Researcher: The target is a phage tail assembly protein from Candidatus Hamiltonella defensa: MKSIALSKPIKVHNETISVLDIQEPTFDQVEKFGIPFSYSERGDMRLDTRSALAYLPELAGIPRSSAQQLALHDVFVASMTLVGFF

The starting binder is a nanobody, numbered sequentially along its chain: QVQLVESGGRLVQTGGSLRLSCAASGDISSILSMGWFRQAPGKEREFVAAILWRIGIRYYADSVAGRFTISRDNAKNTVALQMNSLKPEDTAIYYCAAIDRNSYFGTWAYWGQGTQVTVSS

Computed backbone of the complex, before any changes:
């Protein structure tokens, strides 16, 4: 698990949170969503944004509607945190 | 920090095979990926292959796909590059490199000193 301080708070049910706790992916989640990054022909890491965004609600334990409130900066930080689990 | 040491580079004939090895030491738990790059005289360094350290998924540049195989030996903290069907165009200094899993930019931060591979006609 890794915690991320949000640059903008989000609402989850009846609460406002400023910290997102991201759990390590399970085997079933990796099977479902795939590997959220790859390497280009030149060796540059390429984030698979669709895959990374699909992981976030489940790993953070929040509804998709709450994840949609995340600032773009916070989405990027969360996505790269997810990459670091692999 | 992670230290990388390549070995196995030598002179081989066209059509031959060669196996390079890269030993990793230090903070092994921080490695996300290991890979190989190469640089021929007068050319920019180019990507050859990469492997995800923990799960073993492999990536190859198109120029070497089907001829080269990257692999790892977790018991020895080593990564190998098996090079088959070698061509004069494969002549280069081959570098081992690694990405730290804690890097937000996914950059190749650790590099070995390189090992020379020369493919003769």
């Amino acid at each position: 698990m890794k915690s991320i301080a949000l640059s903008k708070p989000i609402k989850v049910h009846n609460e406002t949170i400023s910290v997102l706790d991201i759990q390590e992916p399970t085997f079933d989640q990796v099977e479902k969503f795939g590997i959220p990054f790859s390497y280009s022909e030149r060796g540059d890491m390429r984030l698979d944004t669709r895959s990374a965004l699909a992981y976030l609600p489940e790993l953070a334990g929040i509804p998709r509607s709450s994840a949609q409130q995340l600032a773009l900066h916070d989405v990027f930080v969360a996505s790269m945190t997810l990459v670091g689990f692999f | 920090q992670v230290q990388l040491v390549e070995s196995g580079g030598r002179l081989v004939q066209t059509g031959g095979s060669l196996r390079l090895s890269c030993a990793a030491s230090g903070d092994i738990s921080s490695i996300l990926s290991m890979g190989w790059f190469r640089q021929a005289p007068g050319k920019e360094r180019e990507f050859v292959a990469a492997i995800l350290w923990r799960i073993g998924i492999r990536y190859y540049a198109d120029s070497v796909a089907g001829r080269f195989t990257i692999s790892r030996d977790n018991a020895k903290n080593t990564v190998a590059l098996q090079m088959n069907s070698l061509k004069p165009e494969d002549t280069a200094i081959y570098y081992c490199a690694a990405i730290d899993r804690n890097s937000y930019f996914g950059t190749w931060a650790y590099w070995g000193q390189g090992t020379q591979v020369t493919v003769s006609s």

How does it sit?

Modeller: All structures and binding effects here are computed, and none has been tested experimentally. The binder's Ser33, Leu52, Tyr59, Ile99 and Trp108 gather around Tyr39 on a target strand, with Ser33 hydrogen bonding to it. Binder Leu32 rests against target Phe37 and Phe86. The binder's Arg54, Arg101 and Trp108 hydrogen bond to the target backbone at Phe85, Gly84 and Gly43, respectively. This design is the first template, the running best against which a variant is compared.

Researcher: What does Ile57→Val/Arg101→His do?

Modeller: It is predicted to weaken binding greatly. Val57 in CDR2 still touches target Ile35, but His101 in CDR3 meets target Gly84 without arginine's hydrogen bond. Binder Asn102 also loses its bond to target Lys2. These polar losses may outweigh new hydrophobic contacts elsewhere.

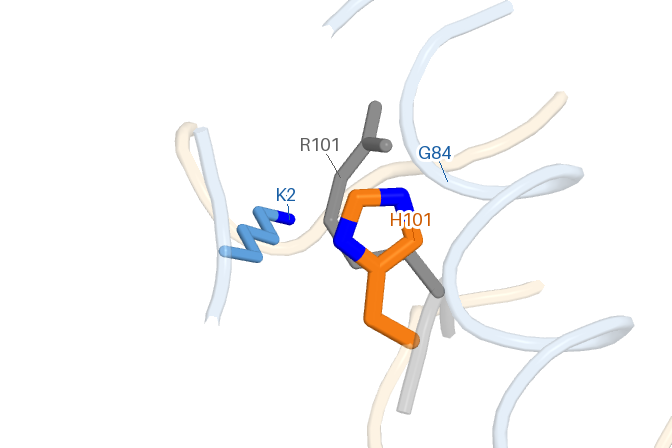
Arg101→His near target Lys2 and Gly84, with the old side chain gray, the new one orange and target residues blue. Each close-up shows one of several predicted models, with close polar atoms joined by dashes; the description keeps to bonds found in a majority of the models.

Researcher: And Ile28→Thr/Ser33→Thr/Tyr104→Arg?

Modeller: This variant outperforms the template in silico and replaces it. Thr33 in CDR1 keeps serine's hydrogen bond and packing with target Tyr39. Position 28 has no stable contact before or after, and Arg104 in CDR3 gives up tyrosine's contact with target Met80. The contacts do not explain the gain.

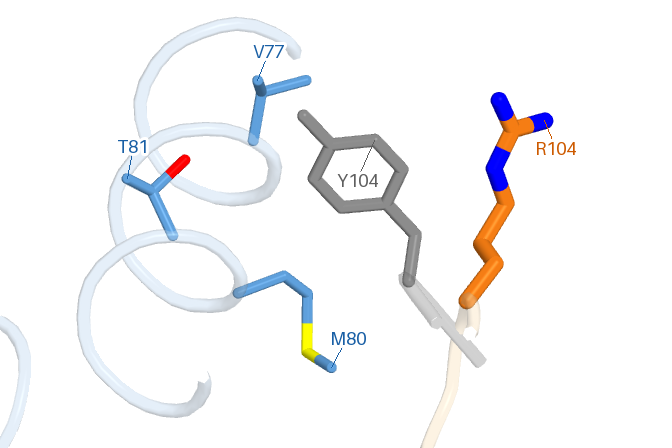
Tyr104→Arg near target Val77, Met80 and Thr81.

Researcher: What about Tyr59→Gln?

Modeller: It comes out far behind in the prediction. The CDR2 tyrosine lies against target Ser38 and Tyr39, and with glutamine no reliable binding arrangement emerges. A flexible amide probably cannot replace a broad ring on this strand.

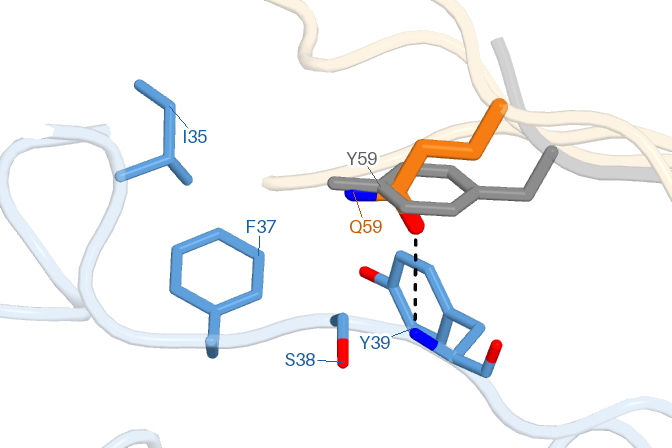
Tyr59→Gln beside target Ser38 and Tyr39.

Researcher: How does Leu32→Val/Arg54→Ile/Arg101→Gly fare?

Modeller: It underperforms badly in silico, and its placement is uncertain. Valine shortens the CDR1 side chain that reaches target Phe37 and Phe86. Neither isoleucine nor glycine can supply the arginines' side-chain bonds to the target backbone, or Arg54's salt bridge to target Glu24. Any of these could contribute.

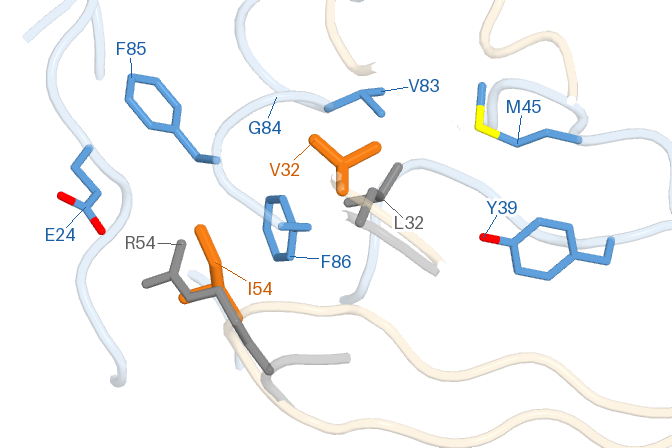
Leu32→Val/Arg54→Ile with target Glu24, Phe85 and Phe86.

Researcher: And Leu32→Trp/Ile57→Val/Tyr59→Phe?

Modeller: Together they are predicted to impair binding severely. Trp32 keeps leucine's partners and adds target Met45, Val83 and a bond to the Phe86 backbone. Phe59 adds target Ile35 and Phe37, while Val57 stays on Ile35. However, binder Thr33 stops packing against target Tyr39, and framework Asp62 loses its backbone bond to target Glu41. The extra bulk may shift the binder unfavorably despite the added contacts.

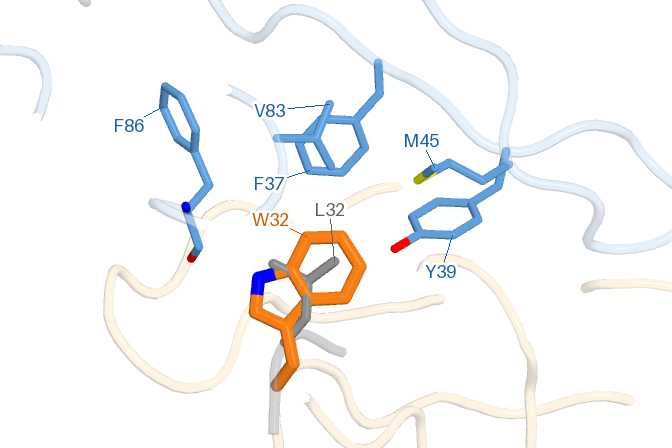
Leu32→Trp among target Phe37, Met45, Val83 and Phe86.

Researcher: What happens with Thr33→Lys/Ile55→Val?

Modeller: The pair falls far behind in the prediction, with no dependable model of the complex. Ile55 in CDR2 only grazes target Ile35 and Phe86, whereas Thr33 bonds directly to target Tyr39. A long, charged lysine may fit poorly there, though its effect is not isolated.

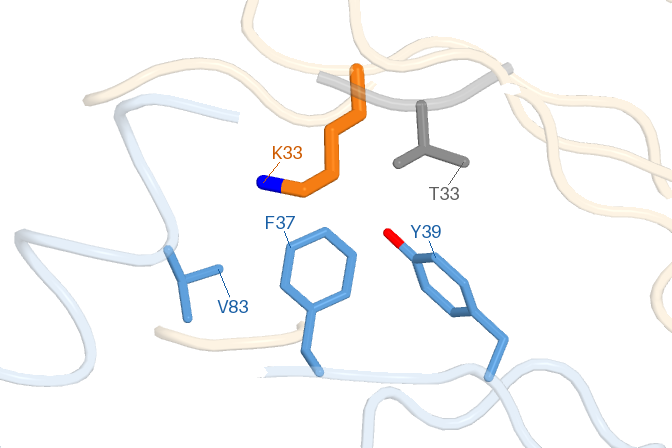
Thr33→Lys near target Phe37, Tyr39 and Val83.

Researcher: And Thr33→Val/Arg101→Trp/Phe105→Tyr?

Modeller: Binding is predicted to weaken sharply, and the new contacts cannot be trusted. The changes remove the hydroxyl that bonds to target Tyr39, replace the arginine that bonds to target Gly84, and add a hydroxyl to the CDR3 ring touching target Phe76. Each could disturb the fit.

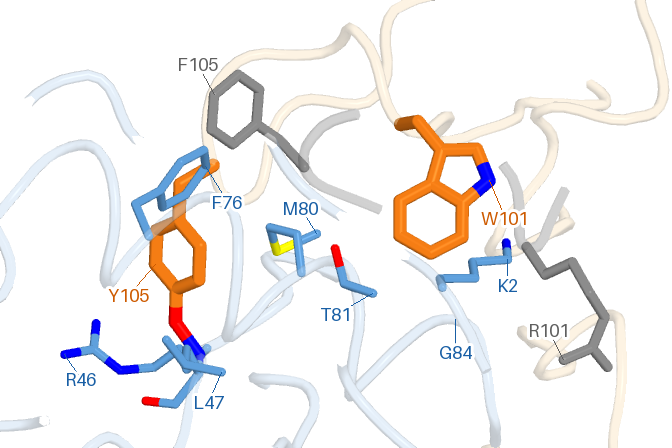
Arg101→Trp/Phe105→Tyr with target Phe76, Met80 and Gly84.

Researcher: What does Ala109→Asp do?

Modeller: It is predicted to improve binding, so Asp109 joins the template. This CDR3 position gains a negative charge, but neither residue touches the target consistently, leaving the benefit unexplained by contacts.

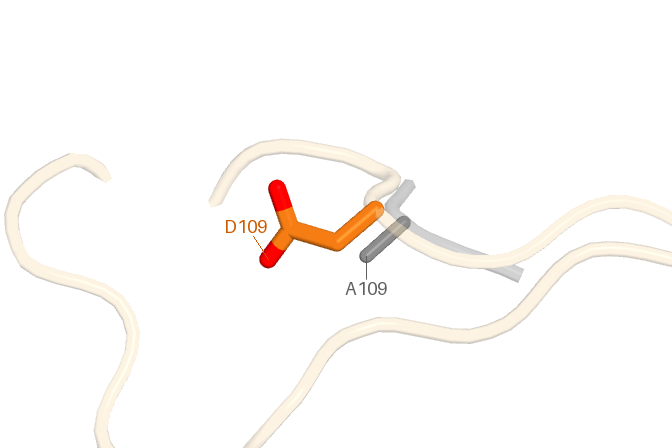
Ala109→Asp, with no target residue close enough to be drawn.

Researcher: How about Tyr59→Asn?

Modeller: That underperforms by a wide margin in silico. As with glutamine, the binder has no convincing placement. A small polar amide seems unable to cover target Ser38 and Tyr39 as the ring does.

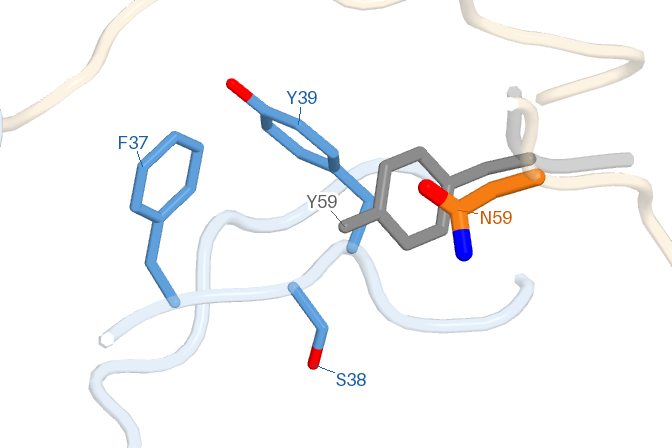
Tyr59→Asn beside target Phe37, Ser38 and Tyr39.

Researcher: And Thr33→Ile/Ile99→Met/Gly106→Met?

Modeller: The prediction puts it far behind and leaves its orientation unresolved. Thr33 and Ile99 both touch target Tyr39, while Gly106 in CDR3 skims target Met45 and Met80. Losing the hydroxyl and lengthening these side chains could cost a hydrogen bond and crowd the interface.

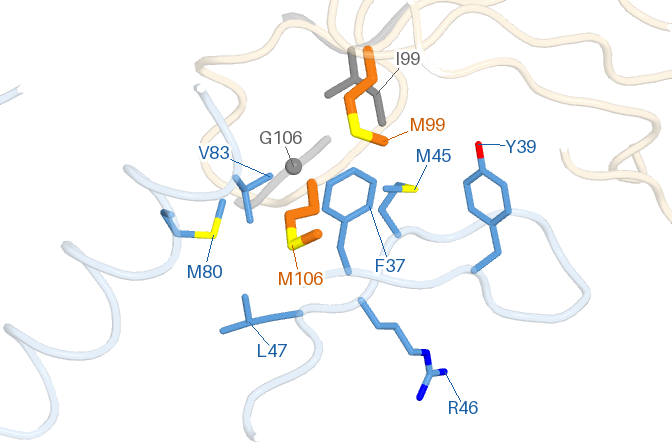
Ile99→Met/Gly106→Met near target Tyr39, Met45 and Met80.

Researcher: What about Tyr59→Ile?

Modeller: It is predicted to impair binding greatly. Isoleucine still meets target Tyr39 but no longer Ser38, and binder Asp62 loses its backbone bond to target Glu41. Hydrophobicity alone appears insufficient here, so tyrosine's reach and flat shape probably matter.

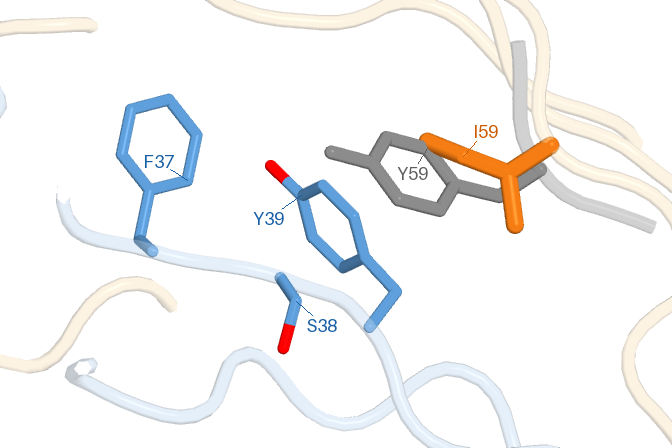
Tyr59→Ile beside target Phe37, Ser38 and Tyr39.

Researcher: And Leu32→Ser/Arg104→Phe?

Modeller: This variant strongly underperforms in silico and cannot be placed reliably. Arg104 only brushes target Phe76 and Met80, while Leu32 nestles against target Phe37 and Phe86. Small, polar serine would probably cover those rings poorly, although Phe104 may share the blame.

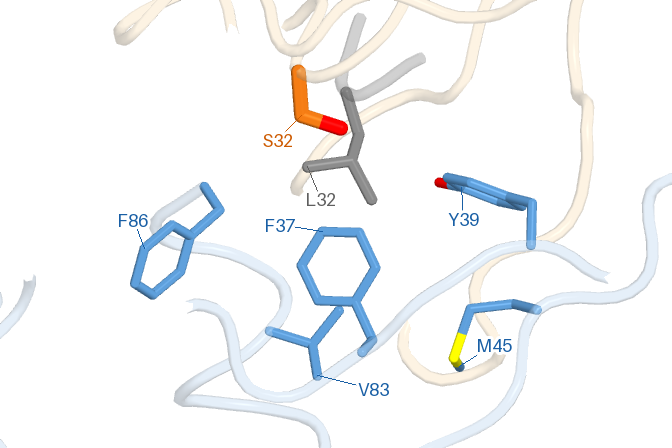
Leu32→Ser near target Phe37 and Phe86.

Researcher: How does Ile57→Val/Ile99→Val fare?

Modeller: It comes out ahead in the prediction, and both valines enter the template. Each keeps a branched hydrophobic side chain with one carbon fewer. Val99 in CDR3 still packs against target Tyr39, while Val57 now makes only glancing contact with target Ile35. Trimming might let the binder settle more comfortably, but no new contact accounts for the gain, and neither change can be credited alone.

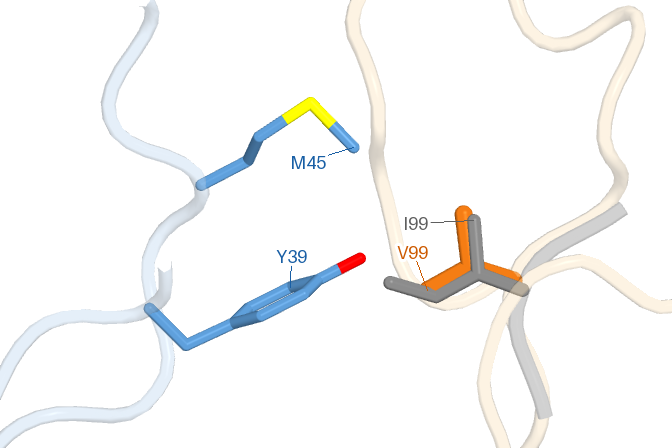
Ile99→Val beside target Tyr39 and Met45.

Researcher: What happens with Leu32→Asn/Arg101→Gly?

Modeller: Binding is predicted to weaken greatly. Asn32 bonds to the backbone of target Val83 but gives up leucine's packing against Phe37 and Phe86. Gly101 loses the bond to target Gly84 and hardly reaches it. The new polar contact apparently cannot repay those losses.

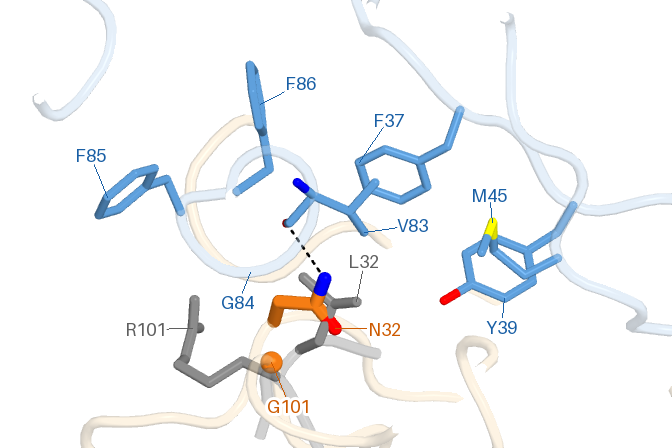
Leu32→Asn/Arg101→Gly with target Phe37, Val83, Gly84 and Phe86.

Researcher: And Leu32→Asp alone?

Modeller: It lands far behind in the prediction, without a trustworthy bound structure. Position 32 is isolated here, and the likely cost is replacing a hydrophobic partner for target Phe37 and Phe86 with a charge that prefers water.

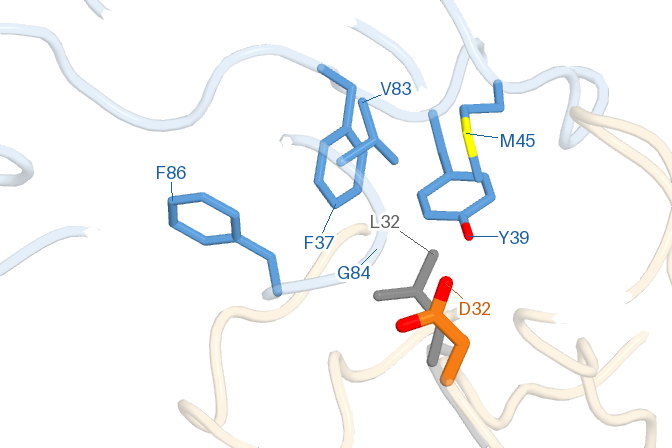
Leu32→Asp near target Phe37, Val83 and Phe86.

Researcher: What about Thr33→Ser/Val99→Ile?

Modeller: Restoring these starting residues underperforms the template in silico. Ile99 still touches target Tyr39, and Ser33 keeps the hydrogen bond to it but loses the packing. Binder Leu32 also loses contact with target Phe37. Threonine's methyl group may help keep this region snug, though the two changes are not separated.

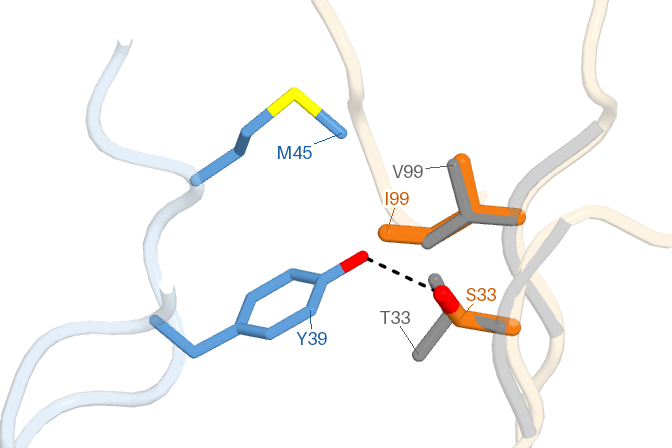
Thr33→Ser/Val99→Ile beside target Tyr39 and Met45.

Researcher: And Val99→Glu/Asn102→Glu/Trp108→Tyr?

Modeller: These CDR3 changes are predicted to impair binding severely. Glu99 trades packing for a hydrogen bond to target Tyr39, and Glu102 turns a hydrogen bond with target Lys2 into a salt bridge. Tyr108 only skims target Tyr39 and Gly43, losing tryptophan's backbone bond. Reduced packing and a partly buried charge may outweigh the new polar interactions.

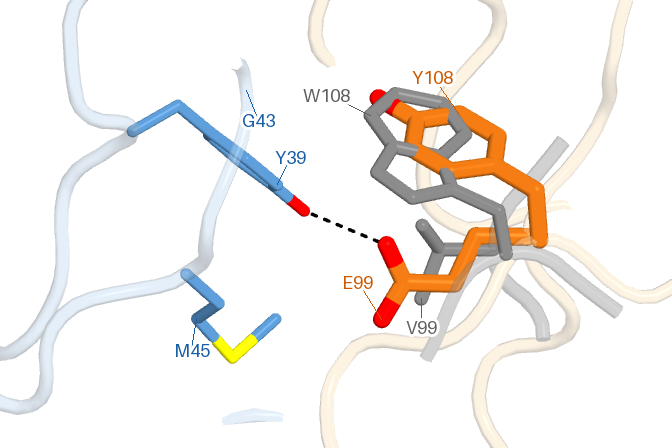
Val99→Glu/Trp108→Tyr with target Tyr39, Gly43 and Met45.

Researcher: How does Arg54→Asn/Arg101→Ile/Phe105→Ala do?

Modeller: It underperforms heavily in silico. The arginines' bonds to the target backbone at Phe85 and Gly84 disappear, although Ile101 still touches Gly84. Asn54 scarcely reaches target Phe86, Ala105 leaves target Phe76, and binder Asn102 loses its bond to target Lys2. The shorter side chains seem unable to span these gaps.

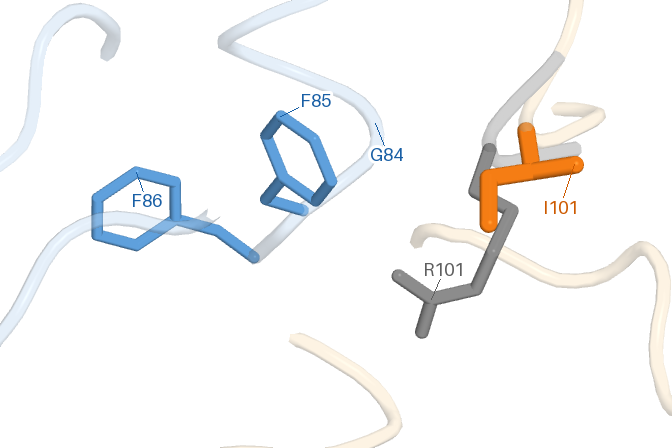
Arg101→Ile near target Gly84, Phe85 and Phe86.

Researcher: And Thr33→Val alone?

Modeller: It is predicted to weaken binding. Valine has nearly threonine's shape and still packs against target Tyr39, but lacks the hydroxyl. That suggests the hydrogen bond itself contributes.

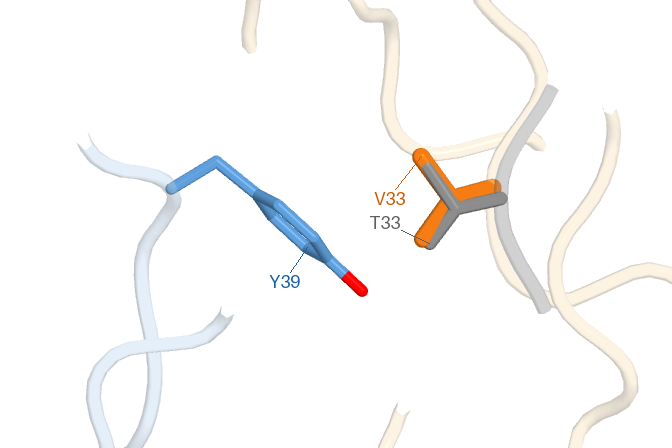
Thr33→Val beside target Tyr39.

Researcher: Which design is best overall?

Modeller: The template carrying Ile28→Thr/Ser33→Thr/Ile57→Val/Ile99→Val/Tyr104→Arg/Ala109→Asp comes out far ahead of the start in the prediction, with a confidently modelled interface. Its sequence is: QVQLVESGGRLVQTGGSLRLSCAASGDTSSILTMGWFRQAPGKEREFVAAILWRIGVRYYADSVAGRFTISRDNAKNTVALQMNSLKPEDTAIYYCAAVDRNSRFGTWDYWGQGTQVTVSS

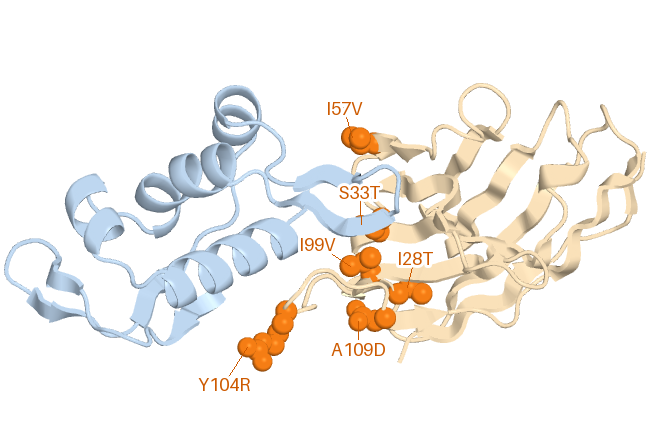
The final complex, with the target pale blue, the binder pale orange and side chains that differ from the start as orange spheres.

Researcher: What does this target want from a binder?

Modeller: The predictions favor a close fit around target Tyr39. On the binder, that means a small hydroxyl-bearing residue at 33, preferably threonine, tyrosine at 59, a compact hydrophobic residue at 99 and probably tryptophan at 108. They also favor leucine at 32 against target Phe37 and Phe86. The binder's Arg54 and Arg101, which bond to the target backbone, and Phe105, against target Phe76, look worth keeping, though that evidence comes from combined changes.

The changes to avoid are amides or isoleucine at 59, polar or charged residues at 32, and loss of the hydroxyl at 33. Extra bulk at 32 or 33 and a charge at 99 also look risky, and added contacts do not ensure better predicted binding when the packing around target Tyr39 is disturbed.